# Designing a minibinder against a bacterial isomerase

A phenylalanine in a loop of the target, a bacterial isomerase, offered an aromatic ring to the binder. From there the site ran past a tryptophan and along greasy helical surfaces to a stretch rich in lysine and arginine. The starting design, a 94-residue minibinder, met it mainly with its third and fourth helices.

Target sequence: MVIIVFAQTYIDVKMNKQELKKKIKDYINFFEALDVKRLLLLGRYYHRDARFKDPFHDVEGAQNIRDVFEKIYNQTSPKIRYVHYGLSEDGVTALLRWDYMFELKSARQVISGATELTFDKDGLIVSQIDYWDPSEVVYEKVPVLRSLVRMVKRKLRS

Starting binder: SSKKKALEKHIEKAKKAKNFKELLQLIEELIAEGLVENADPEIKLMVKILLKLVKKYNDEVEASGTGKMTFFQQMVFYILRNTFPEIIQLLINQ

Computed backbone of the complex, before any changes:
Amino acid sequence: MVIIVFAQTYIDVKMNKQELKKKIKDYINFFEALDVKRLLLLGRYYHRDARFKDPFHDVEGAQNIRDVFEKIYNQTSPKIRYVHYGLSEDGVTALLRWDYMFELKSARQVISGATELTFDKDGLIVSQIDYWDPSEVVYEKVPVLRSLVRMVKRKLRS
Amino acid sequence: SSKKKALEKHIEKAKKAKNFKELLQLIEELIAEGLVENADPEIKLMVKILLKLVKKYNDEVEASGTGKMTFFQQMVFYILRNTFPEIIQLLINQ
């Protein structure tokens, strides 16, 4: 009796590796197919109180996360392709490397980046951090800004 | 010195700027206080370019009628707000 109870308690602490891998694949499949029309399904993947962070945002709550993605998708018509992913030894964290293609001012842009996802025991995302560099996009469109930043960085180094 | 303290105060304000209008006001204050007047010509050029860019995008946001930055404008703002403190640091270092 006691042994069975302890074993069930340990199993309930987190997803097993195969369950986590399935959740990551479901996430990848959803986001590779995501468009403006499918954004209302986004909440299926996030805990109600999930946190999302990227270079411009630090928001909490599944609805606030949807609002961020809705703004991005309405302006850019993006497509994301996941290159590979890795599982953390903690059994709840994944790191996903991606390429992100989108239109901005009638030109196609490509950004390489990464996402860290942390899941709860039920497979809902509780934390997402997107790592990417906004300057990769801006410098192509505003080359005088690139020149300014280079001038400043060069003089700071001397 | 009082000039260095004024420049350090401007760095603190620049990091807190939330939009192009606030950033523009801070750049104009820096100039009006005479803090760029005797700078190295290269640093003066940096301030001139920064001011022109910030004014351009502030005008663009105001012309939209929404008061909200687009995604691209947010990217530009992020870079400009990070660059301004570095230019102020150059004024301190000279």
């Amino acid at each position: 009796m006691v042994i069975i109870v302890f074993a069930q308690t340990y199993i309930d602490v987190k997803m097993n590796k195969q369950e986590l891998k399935k959740k990551i694949k479901d996430y990848i499949n959803f986001f590779e197919a995501l468009d403006v029309k499918r954004l209302l399904l986004l909440g299926r993947y996030y805990h109600r109180d999930a946190r999302f962070k990227d270079p411009f945002h630090d928001v909490e709550g599944a609805q606030n996360i949807r609002d961020v993605f809705e703004k991005i998708y309405n302006q850019t018509s993006p497509k994301i392709r996941y290159v590979h992913y890795g599982l953390s030894e903690d059994g709840v964290t994944a790191l996903l490397r991606w390429d992100y293609m989108f239109e901005l001012k009638s030109a196609r842009q490509v950004i390489s980046g990464a996402t860290e996802l942390t899941f709860d025991k039920d497979g809902l995302i509780v934390s997402q951090i997107d790592y990417w560099d906004p300057s990769e996009v801006v410098y192509e469109k505003v080359p005088v800004l690139r020149s300014l930043v280079r001038m400043v960085k060069r003089k700071l180094r001397s | 010195s009082s000039k260095k303290k004024a420049l350090e105060k401007h760095i603190e304000k620049a990091k807190k700027a939330k939009n192009f209008k606030e950033l523009l006001q801070l750049i104009e204050e820096l100039i009006a206080e005479g803090l760029v007047e005797n700078a190295d010509p290269e640093i003066k050029l940096m301030v001139k370019i920064l001011l022109k860019l910030v004014k351009k995008y502030n005008d663009e946001v105001e012309a939209s009628g929404t008061g909200k930055m687009t995604f691209f404008q947010q990217m530009v703002f992020y870079i400009l707000r990070n660059t301004f403190p570095e230019i102020i640091q150059l004024l301190i270092n000279q």

All structures were computed, and the effect of each substitution was inferred from the predicted interface rather than measured. Each mutant was built on and compared with the best design so far, called the template.

## 1. L53M

Binder L53, in the third helix, rested against target V144 and L145. In simulations of the complex, the L53M mutant was predicted to bind about as favorably as the template, which was kept. Methionine reached L145 but not V144, and one medium-sized hydrophobic side chain apparently served as well as another.

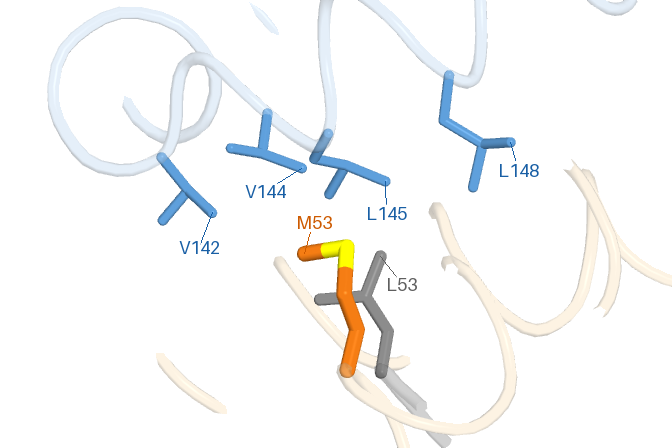
L53M near target V144 and L145, with the old side chain gray, the new one orange and target residues blue. Here and below, any dashes link polar atoms that lie close in one sampled model; a bond that most other predictions lack is treated as absent in the text.

## 2. E42Q and L80T

Binder E42, in the third helix, formed a salt bridge with target K155, while L80, in the fourth, touched target L145. The mutant was classified as affinity-neutral in the prediction and set aside. Glutamine hydrogen-bonded to K155 and threonine still met L145, so both partners stayed engaged, which may explain the tolerance.

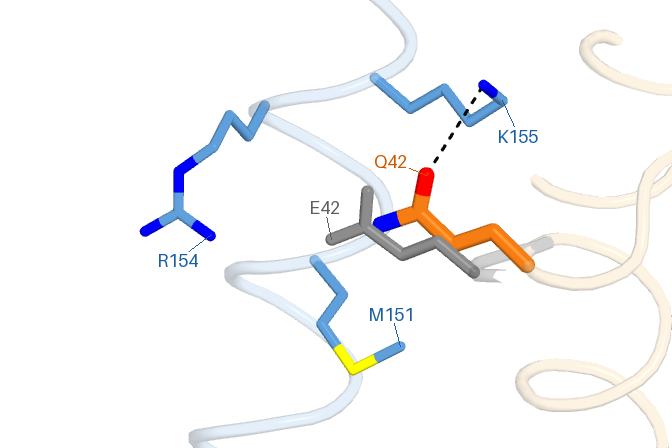
E42Q beside target M151, R154 and K155.

## 3. Q25K and Y78V

Binder Q25, in the second helix, had no lasting contact with the target. Y78, in the fourth, lay against target F56 and P134. The mutant's affinity was estimated to be higher than the template's, and it became the new template.

Valine kept both of tyrosine's partners and added target P55. Binder M75 gained target F102 and I79 gained P134, while E42 lost its packing against K155. A smaller side chain may have let the helix settle closer. Since K25 made no steady contact either, Y78V was the likelier cause, though it was never tested alone.

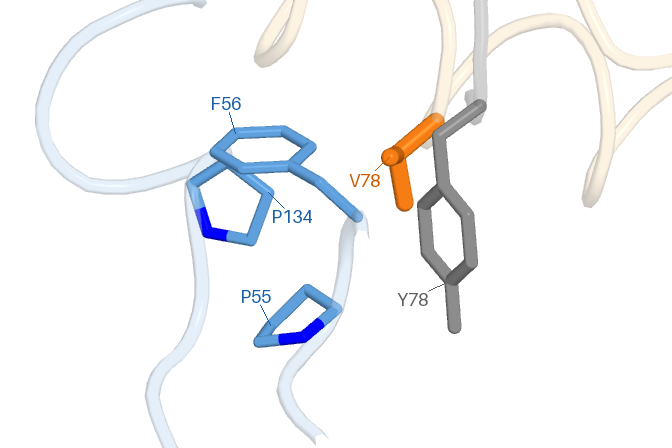
Y78V with target P55, F56 and P134.

## 4. E42Q and N93I

Binder E42 now formed salt bridges with target R154 and K155, and N93, near the C-terminus, grazed target L156. The predicted verdict was a probable wash, so the template stood. Q42 hydrogen-bonded to K155, and I93 found no regular partner. Both positions seemed peripheral to the interface.

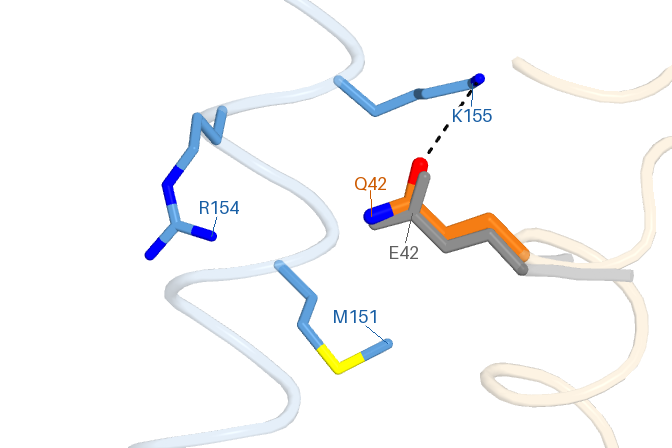
E42Q next to target R154 and K155.

## 5. E42R

This substitution reversed the charge of binder E42, the partner of target R154 and K155. Per the model, it probably left recognition of the target intact, and the template was retained. Arginine made no persistent contact, and binder I43 and L45 lost target K155 and M151, respectively. The salt bridges were presumably worth little, as is common where water competes for charged groups.

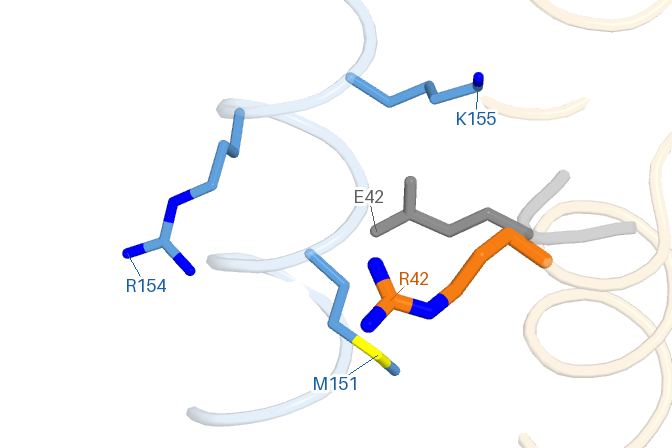
E42R near target M151, R154 and K155.

## 6. T70D

Binder T70, in the loop before the fourth helix, only brushed target Q75. Were T70D adopted, the target would be expected to be held about equally tightly, so it was not carried forward. Aspartate likewise skimmed Q75, and binder E42 lost its salt bridge to target R154. Position 70 probably lay too far toward the edge to matter much.

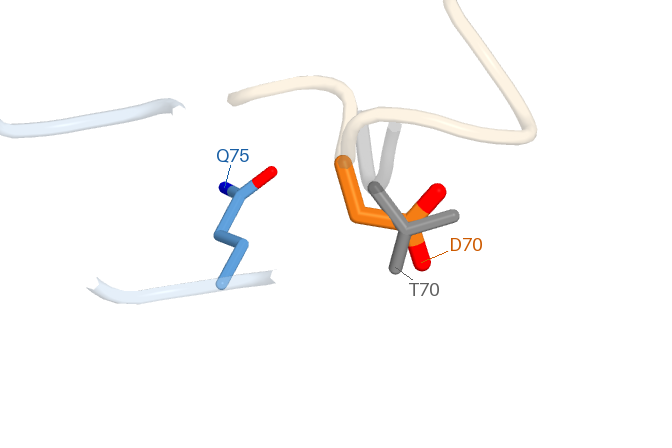
T70D beside target Q75.

## 7. F72L and L90H

At the start of the fourth helix, binder F72 touched target L104, V137, V138, K141 and V142. At its far end, L90 met target V152, K155 and L156. In the simulated complex, the mutant was predicted to bind less favorably than the template, and it was dropped.

Leucine kept L104 and K141 and added K105, but lost the valines, and binder M75 and V76 also shed hydrophobic contacts. Histidine hydrogen-bonded to the V152 backbone and stayed against K155 and L156. Losing the phenyl ring's broad coverage was a plausible cause, but the substitutions were not separated.

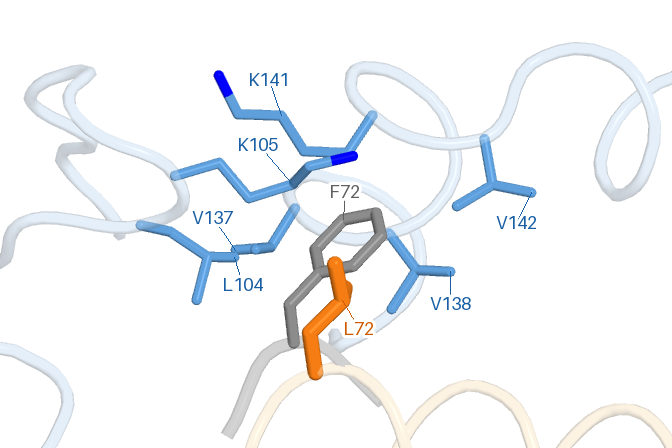
F72L among target L104, K105, V137, V138, K141 and V142.

## 8. Q74M

Binder Q74, in the fourth helix, leaned on target F56. The computed classification for Q74M was affinity-enhancing, and this mutant took over as the template. Methionine kept F56 and extended to target K71. Its flexible, nonpolar side chain probably suited the aromatic ring and the lysine's aliphatic stem better than a polar amide did.

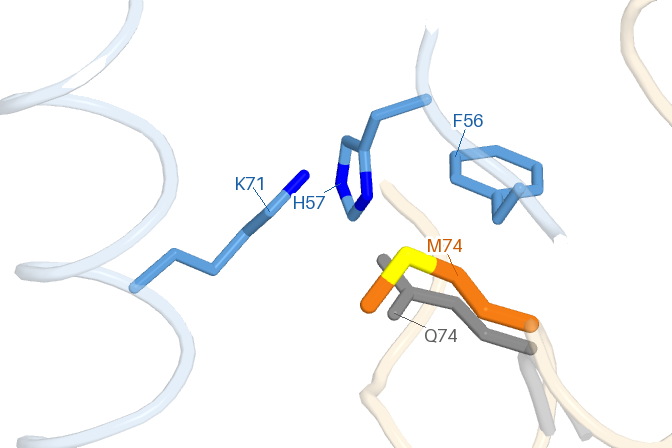
Q74M with target F56, H57 and K71.

## 9. F71S and E86M

Binder F71 nestled against target T76, F102 and W132 and made a backbone hydrogen bond to target Q75. E86, farther along the same helix, touched target L156 and formed a salt bridge with K153. The mutant's estimated affinity was lower than that of the template, which stayed in place.

Serine kept the backbone bond and added a hydrogen bond to Q75, but gave up the ring's packing. Methionine met V152 and L156 without the salt bridge. Vacating an aromatic pocket seemed the likelier cost, although neither change was isolated.

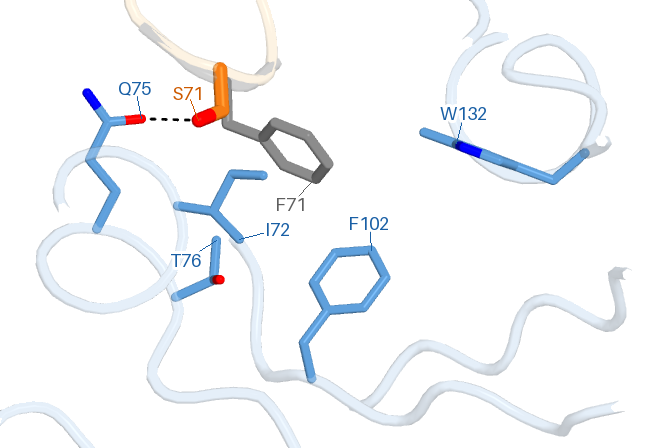
F71S near target Q75, T76, F102 and W132.

## 10. M75W

Binder M75, in the fourth helix, sat against target W132, P134 and V137. The prediction for M75W was a probable impairment, and it was discarded. Tryptophan kept W132 and P134, lost V137 and reached F56, F102 and V138. Meanwhile, binder F71 lost F102 and W132, and binder V76 lost V138. The rigid indole probably won its contacts by crowding out its neighbors.

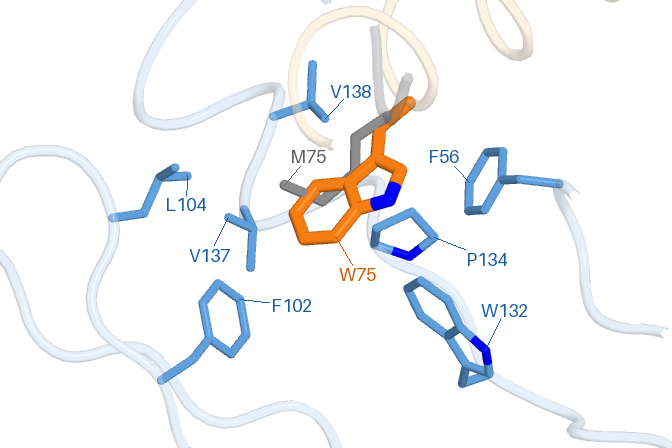
M75W among target F56, F102, W132, P134, V137 and V138.

## 11. I43Y

Binder I43, in the third helix, lay along target K155. According to the model, I43Y probably left recognition much as it was, and the template did not change. Tyrosine also lay against K155, as did binder E42, while binder D40 lost its salt bridge there and I79 lost target S135. The flexible lysine seemed able to accommodate different neighbors.

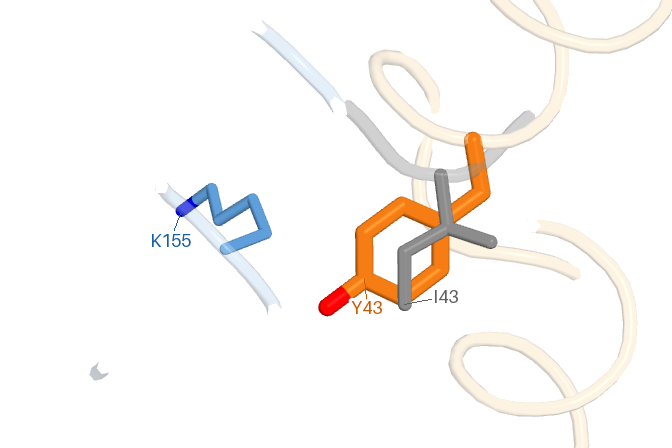
I43Y beside target K155.

## 12. F77M and I79F

In the middle of the fourth helix, binder F77 touched target F56, and I79 faced target P134, S135, V138, Y139 and L145. With both substitutions, the target was predicted to be held far more weakly, and the mutant was rejected.

Each new residue kept its predecessor's partners, but binder V76 lost V138 and L80 lost L145. A bulky ring at 79 may have propped the helix away from the surface, though this pair alone could not assign the blame.

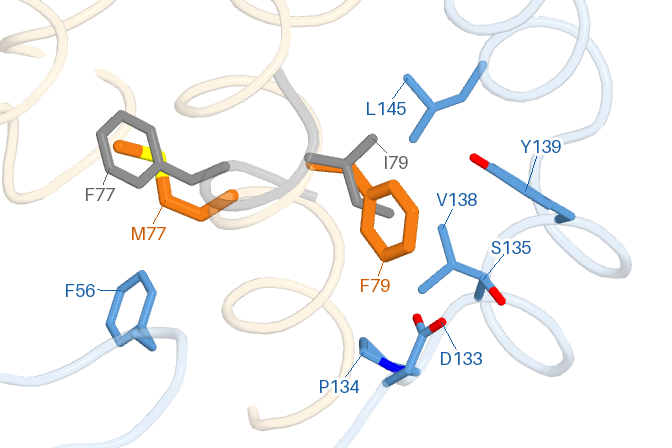
I79F and F77M with target F56, P134, S135, V138, Y139 and L145.

## 13. I79F

Here binder I79, which contacted target P134, S135, V138, Y139 and L145, was replaced on its own. In simulation, the mutant's predicted binding was less favorable than the template's, and it was not kept.

Phenylalanine met the same residues, but binder F71 lost target F102 and W132, and binder F72 lost V138 while gaining K105. This suggested that excess bulk had shifted the helix. The drop was smaller than for the preceding mutant, so F77M had probably added to the penalty there.

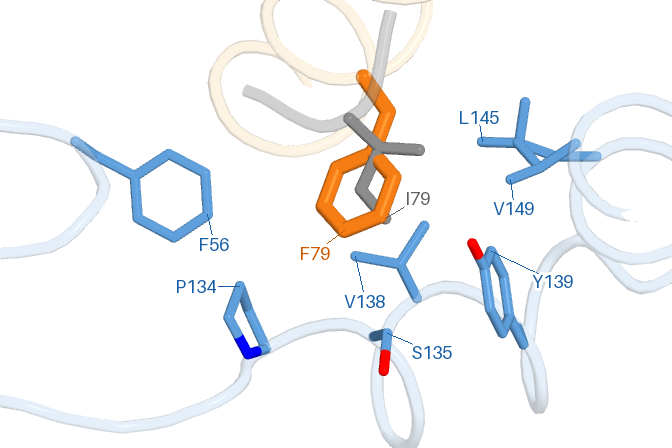
I79F facing target P134, S135, V138, Y139 and L145.

## 14. D40A

Binder D40, in the loop before the third helix, formed a salt bridge with target K155. D40A was classed as affinity-neutral by the model and left out. Alanine had no steady partner, and binder I43 also lost K155. As at position 42, pairing with this lysine appeared dispensable.

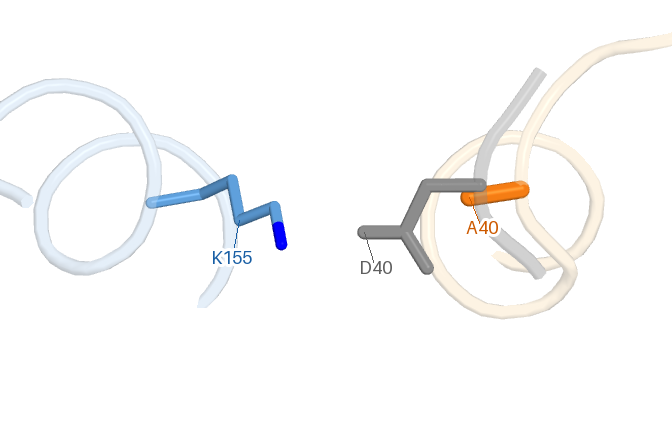
D40A near target K155.

## 15. I87W and L90Y

Late in the fourth helix, binder I87 touched target V152, and L90 met V152, K155 and L156. The mutant's affinity was estimated to be close to that of the template, which was retained. Tryptophan stayed on V152, while tyrosine kept only K155 and L156. Binder I43 and L45 lost contacts with the target. This end of the site apparently had room for large rings but gained nothing overall from them.

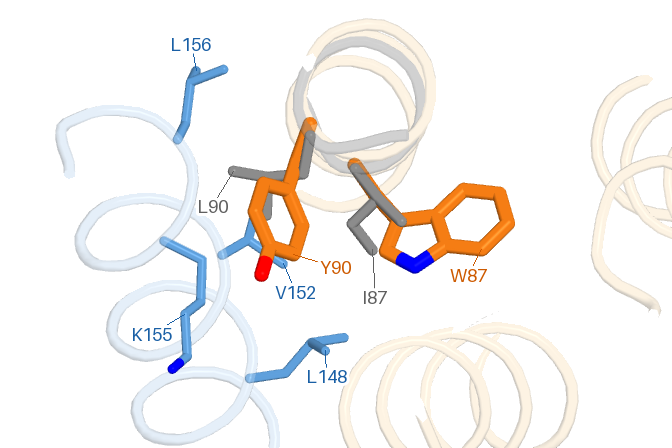
I87W and L90Y with target L148, V152, K155 and L156.

## 16. I79V

This substitution trimmed a carbon from binder I79, which faced target P134, S135, V138, Y139 and L145. The model rated it a probable improvement, and it became the template.

Valine touched only V138 and L145, and binder V78 picked up P134, a contact also seen when it was first introduced. With phenylalanine faring worse than isoleucine and valine better, space here seemed tight. A close-seated helix probably mattered more than the reach of this side chain.

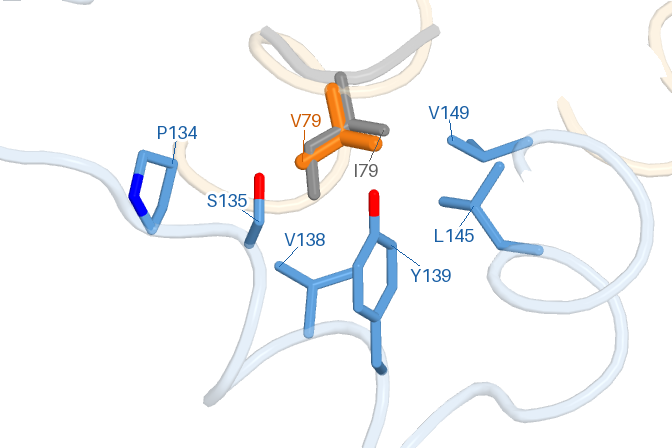
I79V near target P134, S135, V138, Y139 and L145.

## 17. T83I

Binder T83, in the fourth helix, rested on target L148. Per the model, T83I probably made little difference to recognition, and the template was kept. Isoleucine left L148 for V149 and V152, and the exchange of hydrophobic partners seemed to balance out.

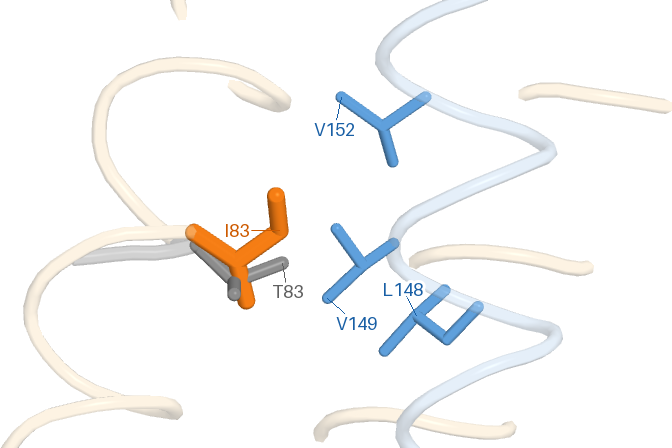
T83I with target L148, V149 and V152.

## The final design

The best design came from mutant 16 and carried Q25K, Q74M, Y78V and I79V. Its interface was predicted with confidence, and its computed binding was far more favorable than that of the starting design.

Final binder: SSKKKALEKHIEKAKKAKNFKELLKLIEELIAEGLVENADPEIKLMVKILLKLVKKYNDEVEASGTGKMTFFQMMVFVVLRNTFPEIIQLLINQ

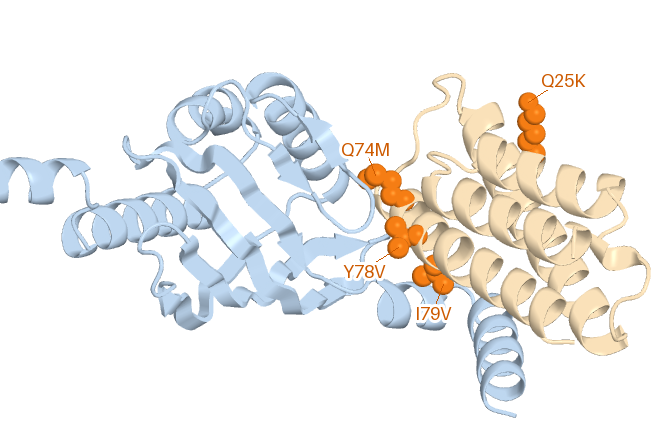
The whole final complex, with the target pale blue, the binder pale orange and the side chains that differ from the start as orange spheres.

## What this target wants from a binder

The predictions favored a closely seated hydrophobic face on the binder's fourth helix. They preferred methionine at 74, against target F56 and K71, and methionine over tryptophan at 75, against W132 and P134. Small valines suited 79, against V138 and L145, and probably 78, against P55 and F56. Phenylalanines at binder 71, 72 and 77 looked worth keeping, although each was only replaced alongside another substitution.

Binder M46, I49 and L50 covered the nonpolar surface around target L148 but were never varied. Positions 43, 53, 80, 83, 87 and 90 accepted some alternatives without predicted gain, and the salt bridges from 40 and 42 appeared optional.

The main thing to avoid was bulk at binder 75 and 79, where large rings kept or added contacts of their own but cost their neighbors theirs and lowered predicted affinity.